A binder for this site on citrate lyase holo-[acyl-carrier protein] synthase from Lactobacillaceae had to cover exposed hydrophobic side chains while accommodating the arginines, lysines and aspartates around them. All structures here were predicted, and every binding outcome was calculated from them rather than measured.

Target sequence: MATIFTTGEPQTITAMLAARDQRVAYQQQLTATNPRATIAAIKLNIPGPIKNNAALRRLFLAGVQRFEAELSTYTVAADWNHPAGNERFLILTTDFATSKRLAVAFEEHDPLGRLYDIDILQAGSQRALSRTDLGLPKRRCLLCHREAKDCARSRRHSVAELQQKIAAMYMKEFGERG

Starting minibinder of 66 residues: VEKLTKRNALRHLKRLIIFFSEYDDPTVRFLKRSYKIVKNTGKISDETVLTVQSLLYYDPRILDAQ

Here is the predicted structure of the unmutated complex.
């Protein structure tokens, strides 16, 4: 078991679904109460049953800080630190398409970016804007250059291997005092 | 291993089939066969349970698929 995945409350698939339902309900509330704004819903895509612990929270906040530094004006609507995962919701003044391009650029280029799933939402649409909608490249696998969906379908890498990569990313991010 | 009800198994299998809809390979064909078996008989094989759980834990974004 990778070093940072030895702590935390293991999550069942049922617990993950309950968290997803809570997220969807909150996203609907945010778009309803902010009809002219763009909403960013930020989370990590963590393989395996451990979705959160002190190390994963630290990772999450580090990447969030760098993403938010690229934004002009925003409000933090909520910051969830639950056993089922870390989630952060922003109300943005930046337009929908520009916000999606910033999110994809972060996901592709930040050292932690491939761990992030940043959805960009707007009122009147219950669907997040996709990379395909903007002609942007599909998500890549955490470990290789294949599409993430292809690696998942084939189970090309084990959960343990994915967790080891995340642990290595953690050590690279925090292994030196800054 | 988390136990699956018939209802939850069918929901997860449908979600996986939709998420991987662009593929036609042994994994996708297995998911489609498993869906039919569970729907028609209510029987959920160990292989179906392990495959569903393996894929959902591998890429949690699948849970966001519609």
């Amino acid at each position: 078991m990778a070093t940072i995945f030895t702590t935390g409350e293991p999550q069942t698939i049922t617990a993950m679904l309950a968290a997803r339902d809570q997220r969807v309900a909150y996203q609907q509330q945010l778009t309803a109460t902010n009809p002219r704004a763009t909403i960013a819903a930020i989370k990590l895509n963590i393989p395996g049953p451990i979705k959160n612990n002190a190390a994963l929270r630290r990772l999450f906040l580090a990447g969030v800080q760098r993403f938010e530094a690229e934004l002009s004006t925003y409000t933090v609507a909520a910051d969830w630190n639950h056993p089922a995962g870390n989630e952060r919701f922003l109300i943005l003044t930046t337009d929908f398409a520009t916000s999606k391009r910033l999110a994809v650029a972060f996901e592709e280029h930040d050292p932690l970016g491939r761990l992030y799933d940043i959805d960009i939402l707007q009122a009147g649409s219950q669907r997040a804007l996709s990379r395909t909608d903007l002609g942007l490249p599909k998500r890549r696998c955490l470990l290789c250059h294949r599409e993430a969906k292809d690696c998942a379908r084939s189970r090309r890498h084990s959960v343990a291997e994915l967790q080891q990569k995340i642990a290595a990313m953690y050590m690279k991010e925090f292994g030196e005092r800054g | 291993v988390e136990k699956l009800t018939k209802r939850n198994a069918l929901r997860h299998l449908k979600r996986l089939i939709i998420f991987f809809s662009e593929y036609d390979d042994p994994t996708v064909r297995f998911l489609k066969r498993s869906y039919k078996i569970v729907k028609n008989t209510g029987k959920i094989s160990d292989e179906t349970v392990l495959t569903v759980q393996s894929l959902l834990y591998y890429d949690p974004r699948i849970l966001d698929a519609q």

Each variant carried one or more binder swaps and was compared with the baseline, the best design up to that point.

Phe19Tyr, Tyr57Val and Leu63Trp together were strongly disfavored by the calculation. In the binder's third helix, Tyr57 had lain against target Ile13, Met16, Gly48 and Pro49, a surface that valine probably could not span. Phe19 had touched target Lys149, and Leu63 target Met16 and Leu17. No reliable binding geometry emerged to separate these effects.

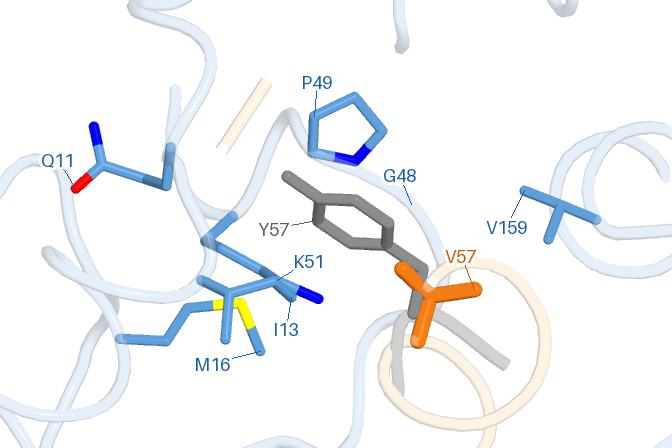
Tyr57Val is overlaid on the earlier pose near target Ile13, Met16 and Pro49, with the old side chain gray, the new orange and target residues blue. In every panel, a dashed line is a polar contact in that particular model; some don't hold up in repeat predictions, and the text doesn't count them.

Arg15Phe, in the first helix, was predicted to destabilize the complex severely. The arginine had only grazed target Leu17, which did not explain why the variant could no longer be placed with confidence.

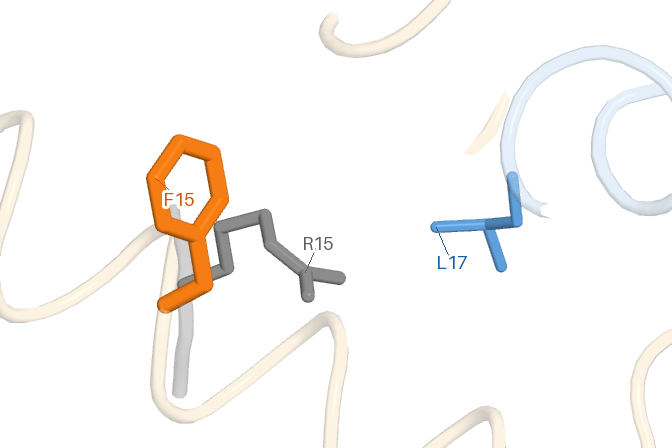
Arg15Phe is overlaid on the earlier pose beside target Leu17.

Combining Ile17Val, Phe19Tyr and Tyr58Arg was heavily disfavored. Binder Ile17 had no consistent target contact, whereas Tyr58 had hydrogen-bonded to the backbone of target Cys151 and His157. With the new placement uncertain, no single swap could be blamed.

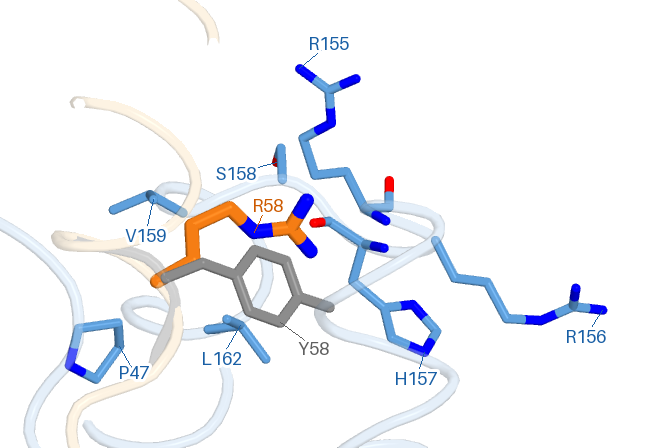
Tyr58Arg is overlaid on the earlier pose near target Arg155, His157 and Leu162.

Glu22Leu, Tyr57Phe and Leu63Thr brought a large predicted destabilization and no dependable pose. They removed a loop carboxylate paired with target Lys149, the hydroxyl that bonded to the backbone of target Gln11, and a leucine covering target Met16 and Leu17. Any of these losses could have mattered.

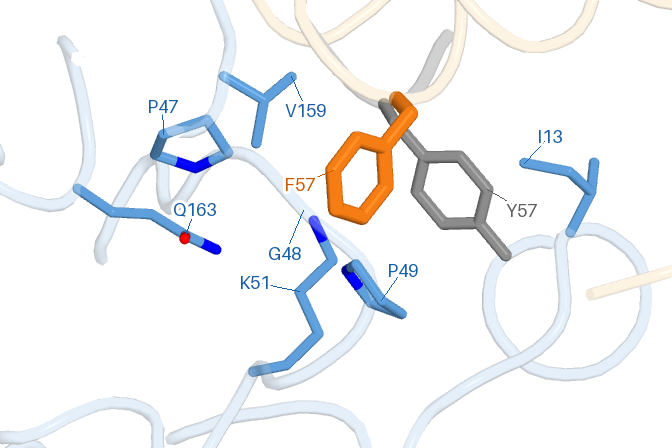
Tyr57Phe is overlaid on the earlier pose near target Ile13, Gly48 and Pro49.

The Phe19Asp, Ser54Gln and Arg61Pro variant was strongly disfavored, and its position was unresolved. Phe19 had leaned on target Lys149, Ser54 had skimmed target Arg155, and Arg61 had met target Asn45, Asp117 and Arg139. Shortening side chains 19 and 61 may have cost useful packing.

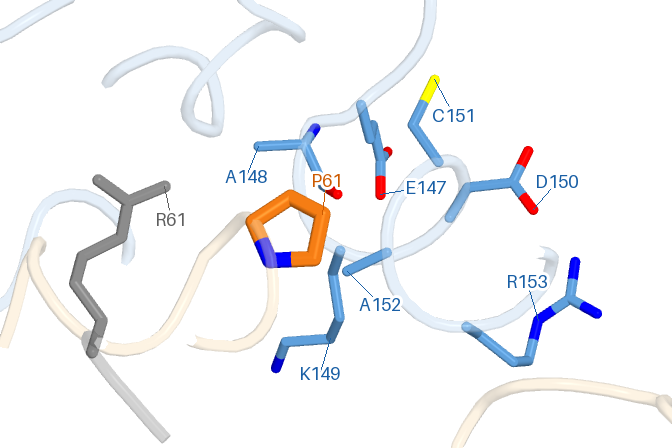
Arg61Pro is overlaid on the earlier pose, with target residues Glu147 through Arg153.

Together, Arg15Tyr, Glu22Trp and Arg61Asn were predicted to destabilize the complex greatly. Tryptophan could not reproduce the salt bridge to target Lys149, and asparagine lacked arginine's reach, but without a trustworthy pose these explanations remained tentative.

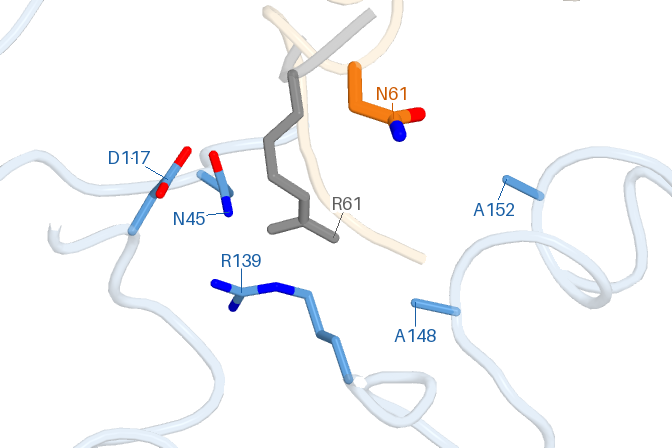
Arg61Asn is shown with target Asn45, Asp117 and Arg139.

Leu55Phe was strongly favored by the calculation and replaced the starting design as the baseline. This third-helix leucine had touched target Arg155, while phenylalanine reached Arg153 as well, plausibly because a flat ring packs well against arginine side chains. Elsewhere, binder Leu4 gained contact with target Ile13, and binder Asn8 and Arg11 with target Leu17, although binder Tyr23 lost its contacts with target Asp150.

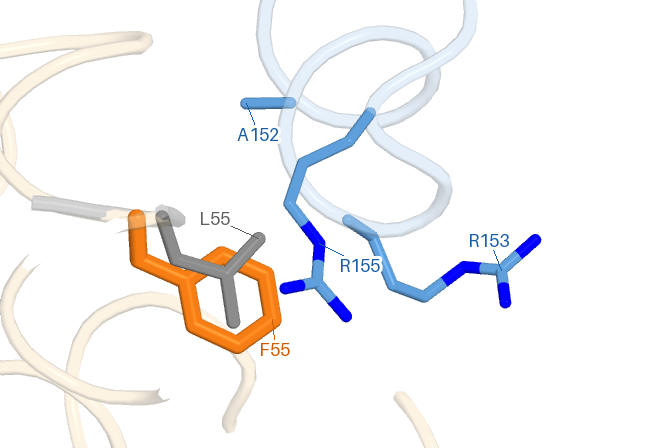
Leu55Phe is shown with target Ala152, Arg153 and Arg155.

His12Leu left predicted stability essentially unchanged and was not kept. Leucine preserved the first helix's packing against target Ile13 and Leu17 but gave up a hydrogen bond to the Ile13 backbone, suggesting that this bond was dispensable.

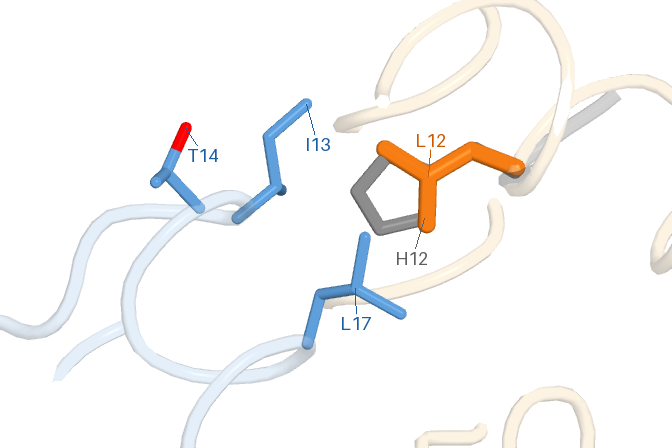
His12Leu appears beside target Ile13, Thr14 and Leu17.

His12Leu, Arg15Phe and Tyr58Arg were jointly predicted to stabilize the complex, and all three entered the baseline. Leu12 still covered target Ile13 and Leu17. Phe15 replaced a positive charge near target Arg20 with a ring resting on that arginine and Leu17, possibly relieving repulsion. Arg58 retained contact with target Arg155 and Leu162 and the bond to the His157 backbone, but lost the bond to Cys151. No swap could be credited alone. Arg15Phe by itself had been strongly disfavored in the starting design, so its effect apparently depended on the surrounding sequence.

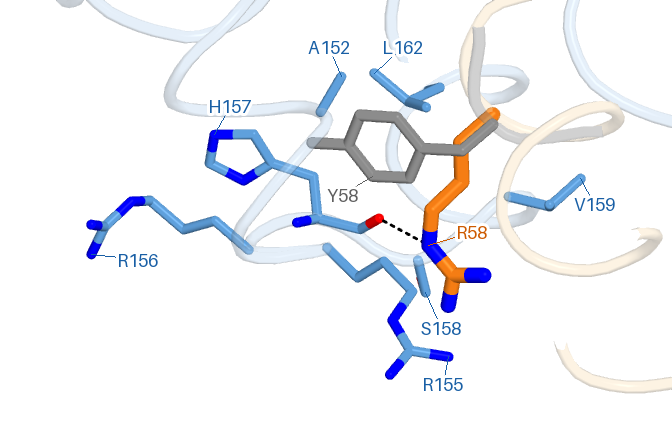
Tyr58Arg is shown with target Arg155, His157 and Leu162.

With Gln53Glu, the calculation showed no clear preference, and the baseline stood. Both side chains lay against target Ile13 from the third helix, so their similar shape may have mattered more than charge.

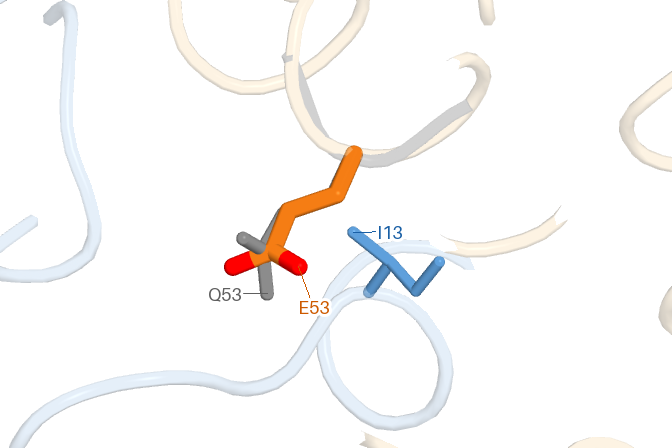
Gln53Glu appears beside target Ile13.

Leu12Ala, Arg58His and Asp59Ser were collectively neither favored nor disfavored, and were not adopted. His58 reproduced the arginine's contacts. Ala12 gave up most of the packing on target Ile13 and Leu17, and Ser59 lost a hydrogen bond to target Asn45. Either these contacts contributed little, or gains elsewhere, including a bond from binder Tyr23 to target Asp150, offset them.

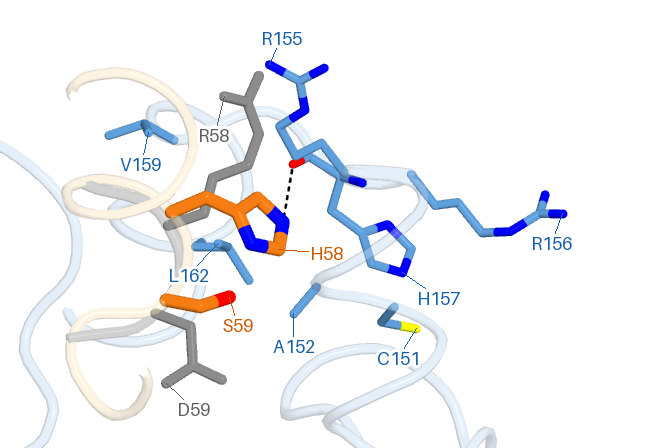
Arg58His and Asp59Ser are shown with target Ala152, Arg155, His157 and Leu162.

For Phe19Ser, Phe55Val and Asp59Leu, the predicted destabilization was large. The binder adopted a different pose, with Leu59 against target Met16 and Leu17. The rings that had covered target Lys149, Ala152, Arg153 and Arg155 were gone, and their smaller replacements scarcely reached the target, which may have released that side of the interface.

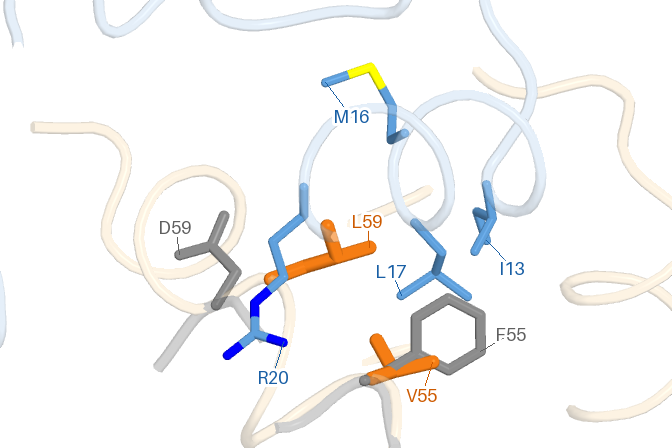
Asp59Leu and Phe55Val appear near target Ile13, Met16 and Leu17, with the old binder overlaid on the new pose.

Leu16Val, Val52Ile and Arg58Tyr made no appreciable difference to the calculation, leaving the baseline in place. Binder position 16 still lacked a consistent contact, and position 52 still touched target Ile13. Tyr58 recovered its bond to the backbone of target Cys151 and its broader packing, yet the variant gained nothing overall.

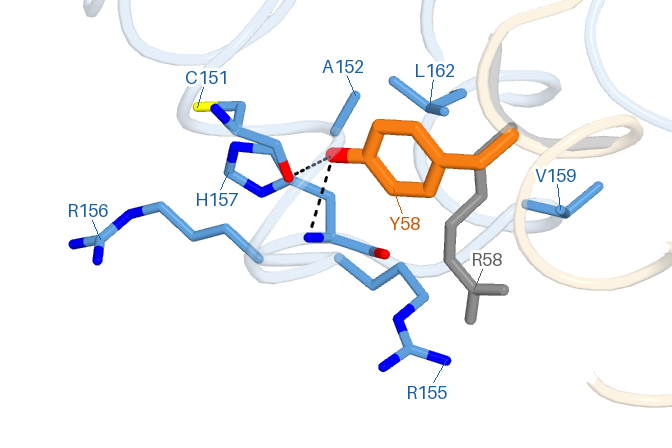
Arg58Tyr is shown with target Cys151, Ala152, His157 and Leu162.

Phe15His was predicted to be about neutral and was not retained. Histidine only brushed target Leu17 and Arg20, where phenylalanine had packed, so close packing here appeared unnecessary.

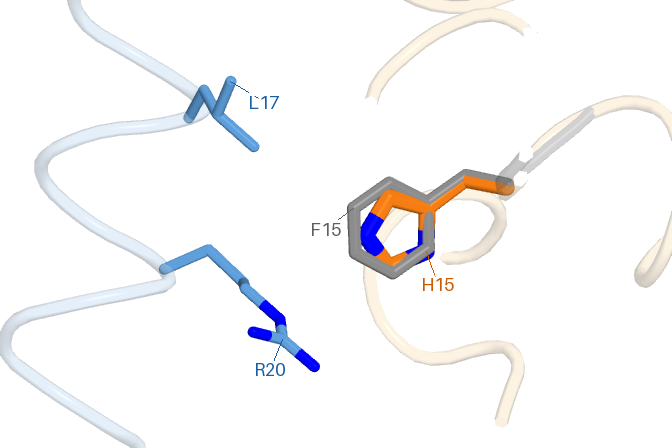
Phe15His appears beside target Leu17 and Arg20.

The combination of Phe20Asp, Thr51Trp and Leu63Glu was strongly disfavored. Asp20 formed a salt bridge with target Arg153 but lost the ring's contacts with target Lys149 and Ala152, while position 51 stayed marginal. In the fourth helix, Glu63 abandoned the packing on target Met16, Leu17 and Arg20 and the backbone hydrogen bond to that arginine. Charge seemed a poor substitute for hydrophobic coverage, even beside basic residues.

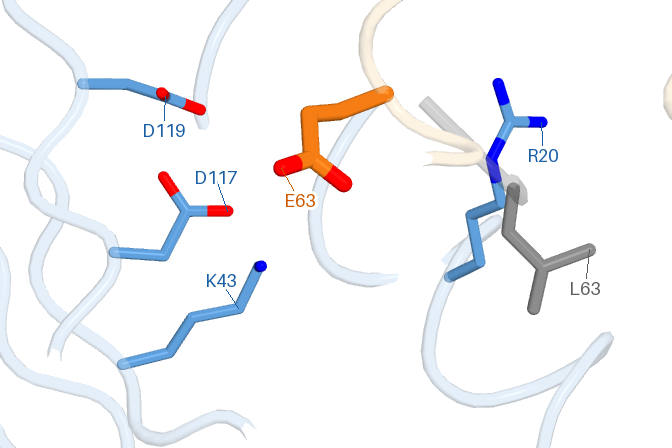
Leu63Glu appears near target Arg20, Lys43, Asp117 and Asp119, with the old binder overlaid on the new pose.

Leu12Asp, Tyr23His and Leu63Val were predicted to destabilize the complex sharply, and no credible pose was found. Aspartate introduced charge where leucine had faced target Ile13 and Leu17. The other swaps shrank side chains that had covered target Lys149 and Arg153, and target Met16, Leu17 and Arg20, respectively. Each could have contributed.

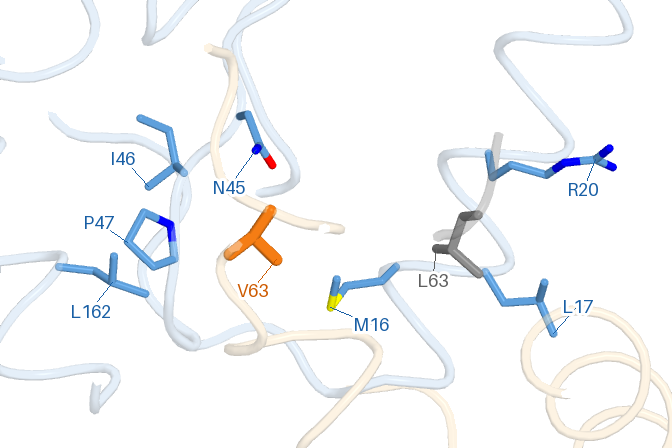
Leu63Val is overlaid on the earlier pose near target Met16, Leu17 and Arg20.

Asp59Phe was neither favored nor disfavored by the calculation and was left out. This loop residue exchanged its hydrogen bond to target Asn45 for packing on target Ala148 while still touching Ala152, apparently an even trade.

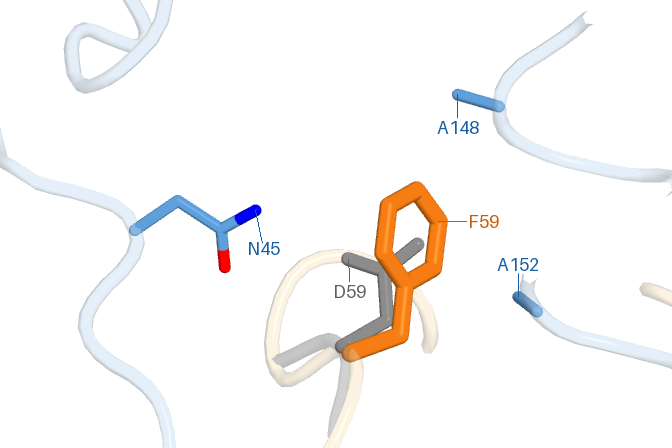
Asp59Phe is shown with target Asn45, Ala148 and Ala152.

The best design overall carried His12Leu, Arg15Phe, Leu55Phe and Tyr58Arg. Its interface was confidently predicted, and the calculation strongly favored it over the starting design.

Final sequence: VEKLTKRNALRLLKFLIIFFSEYDDPTVRFLKRSYKIVKNTGKISDETVLTVQSFLYRDPRILDAQ

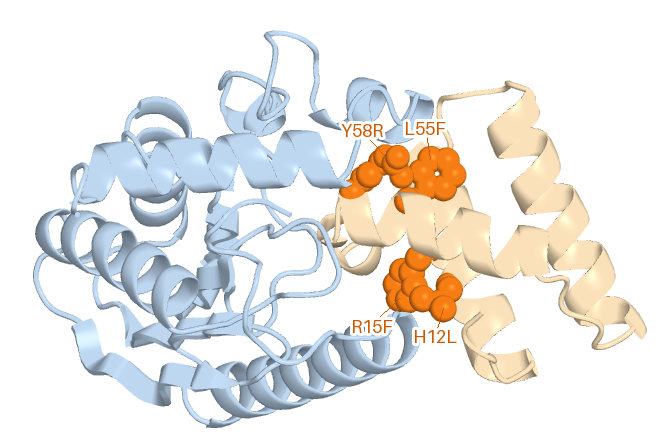
The final complex is shown with the target pale blue, the binder pale orange and the side chains that differ from the start as orange spheres.

The predictions favored a binder that covered two target surfaces: the hydrophobic patch of Ile13, Met16 and Leu17, and the basic stretch from Lys149 to Arg155. The clearest preference was for an aromatic ring at binder position 55, against target Arg153 and Arg155. Binder Phe19, Phe20 and Tyr23 extended the aromatic coverage of that stretch, while Tyr57 and Leu63 covered the hydrophobic patch. Every variant altering one of these five was strongly disfavored, although none was changed alone. Binder Glu2 and Asp64 added polar contacts that went untested.

Other binder positions looked permissive once Phe55 was present. Position 12 accepted histidine, leucine or alanine, position 15 phenylalanine or histidine, position 58 tyrosine, arginine or histidine, and position 59 aspartate, serine or phenylalanine, sometimes alongside other swaps. On balance, the predictions favored keeping the interface rings and Leu63, and avoiding smaller or acidic replacements for them, even where a salt bridge was available.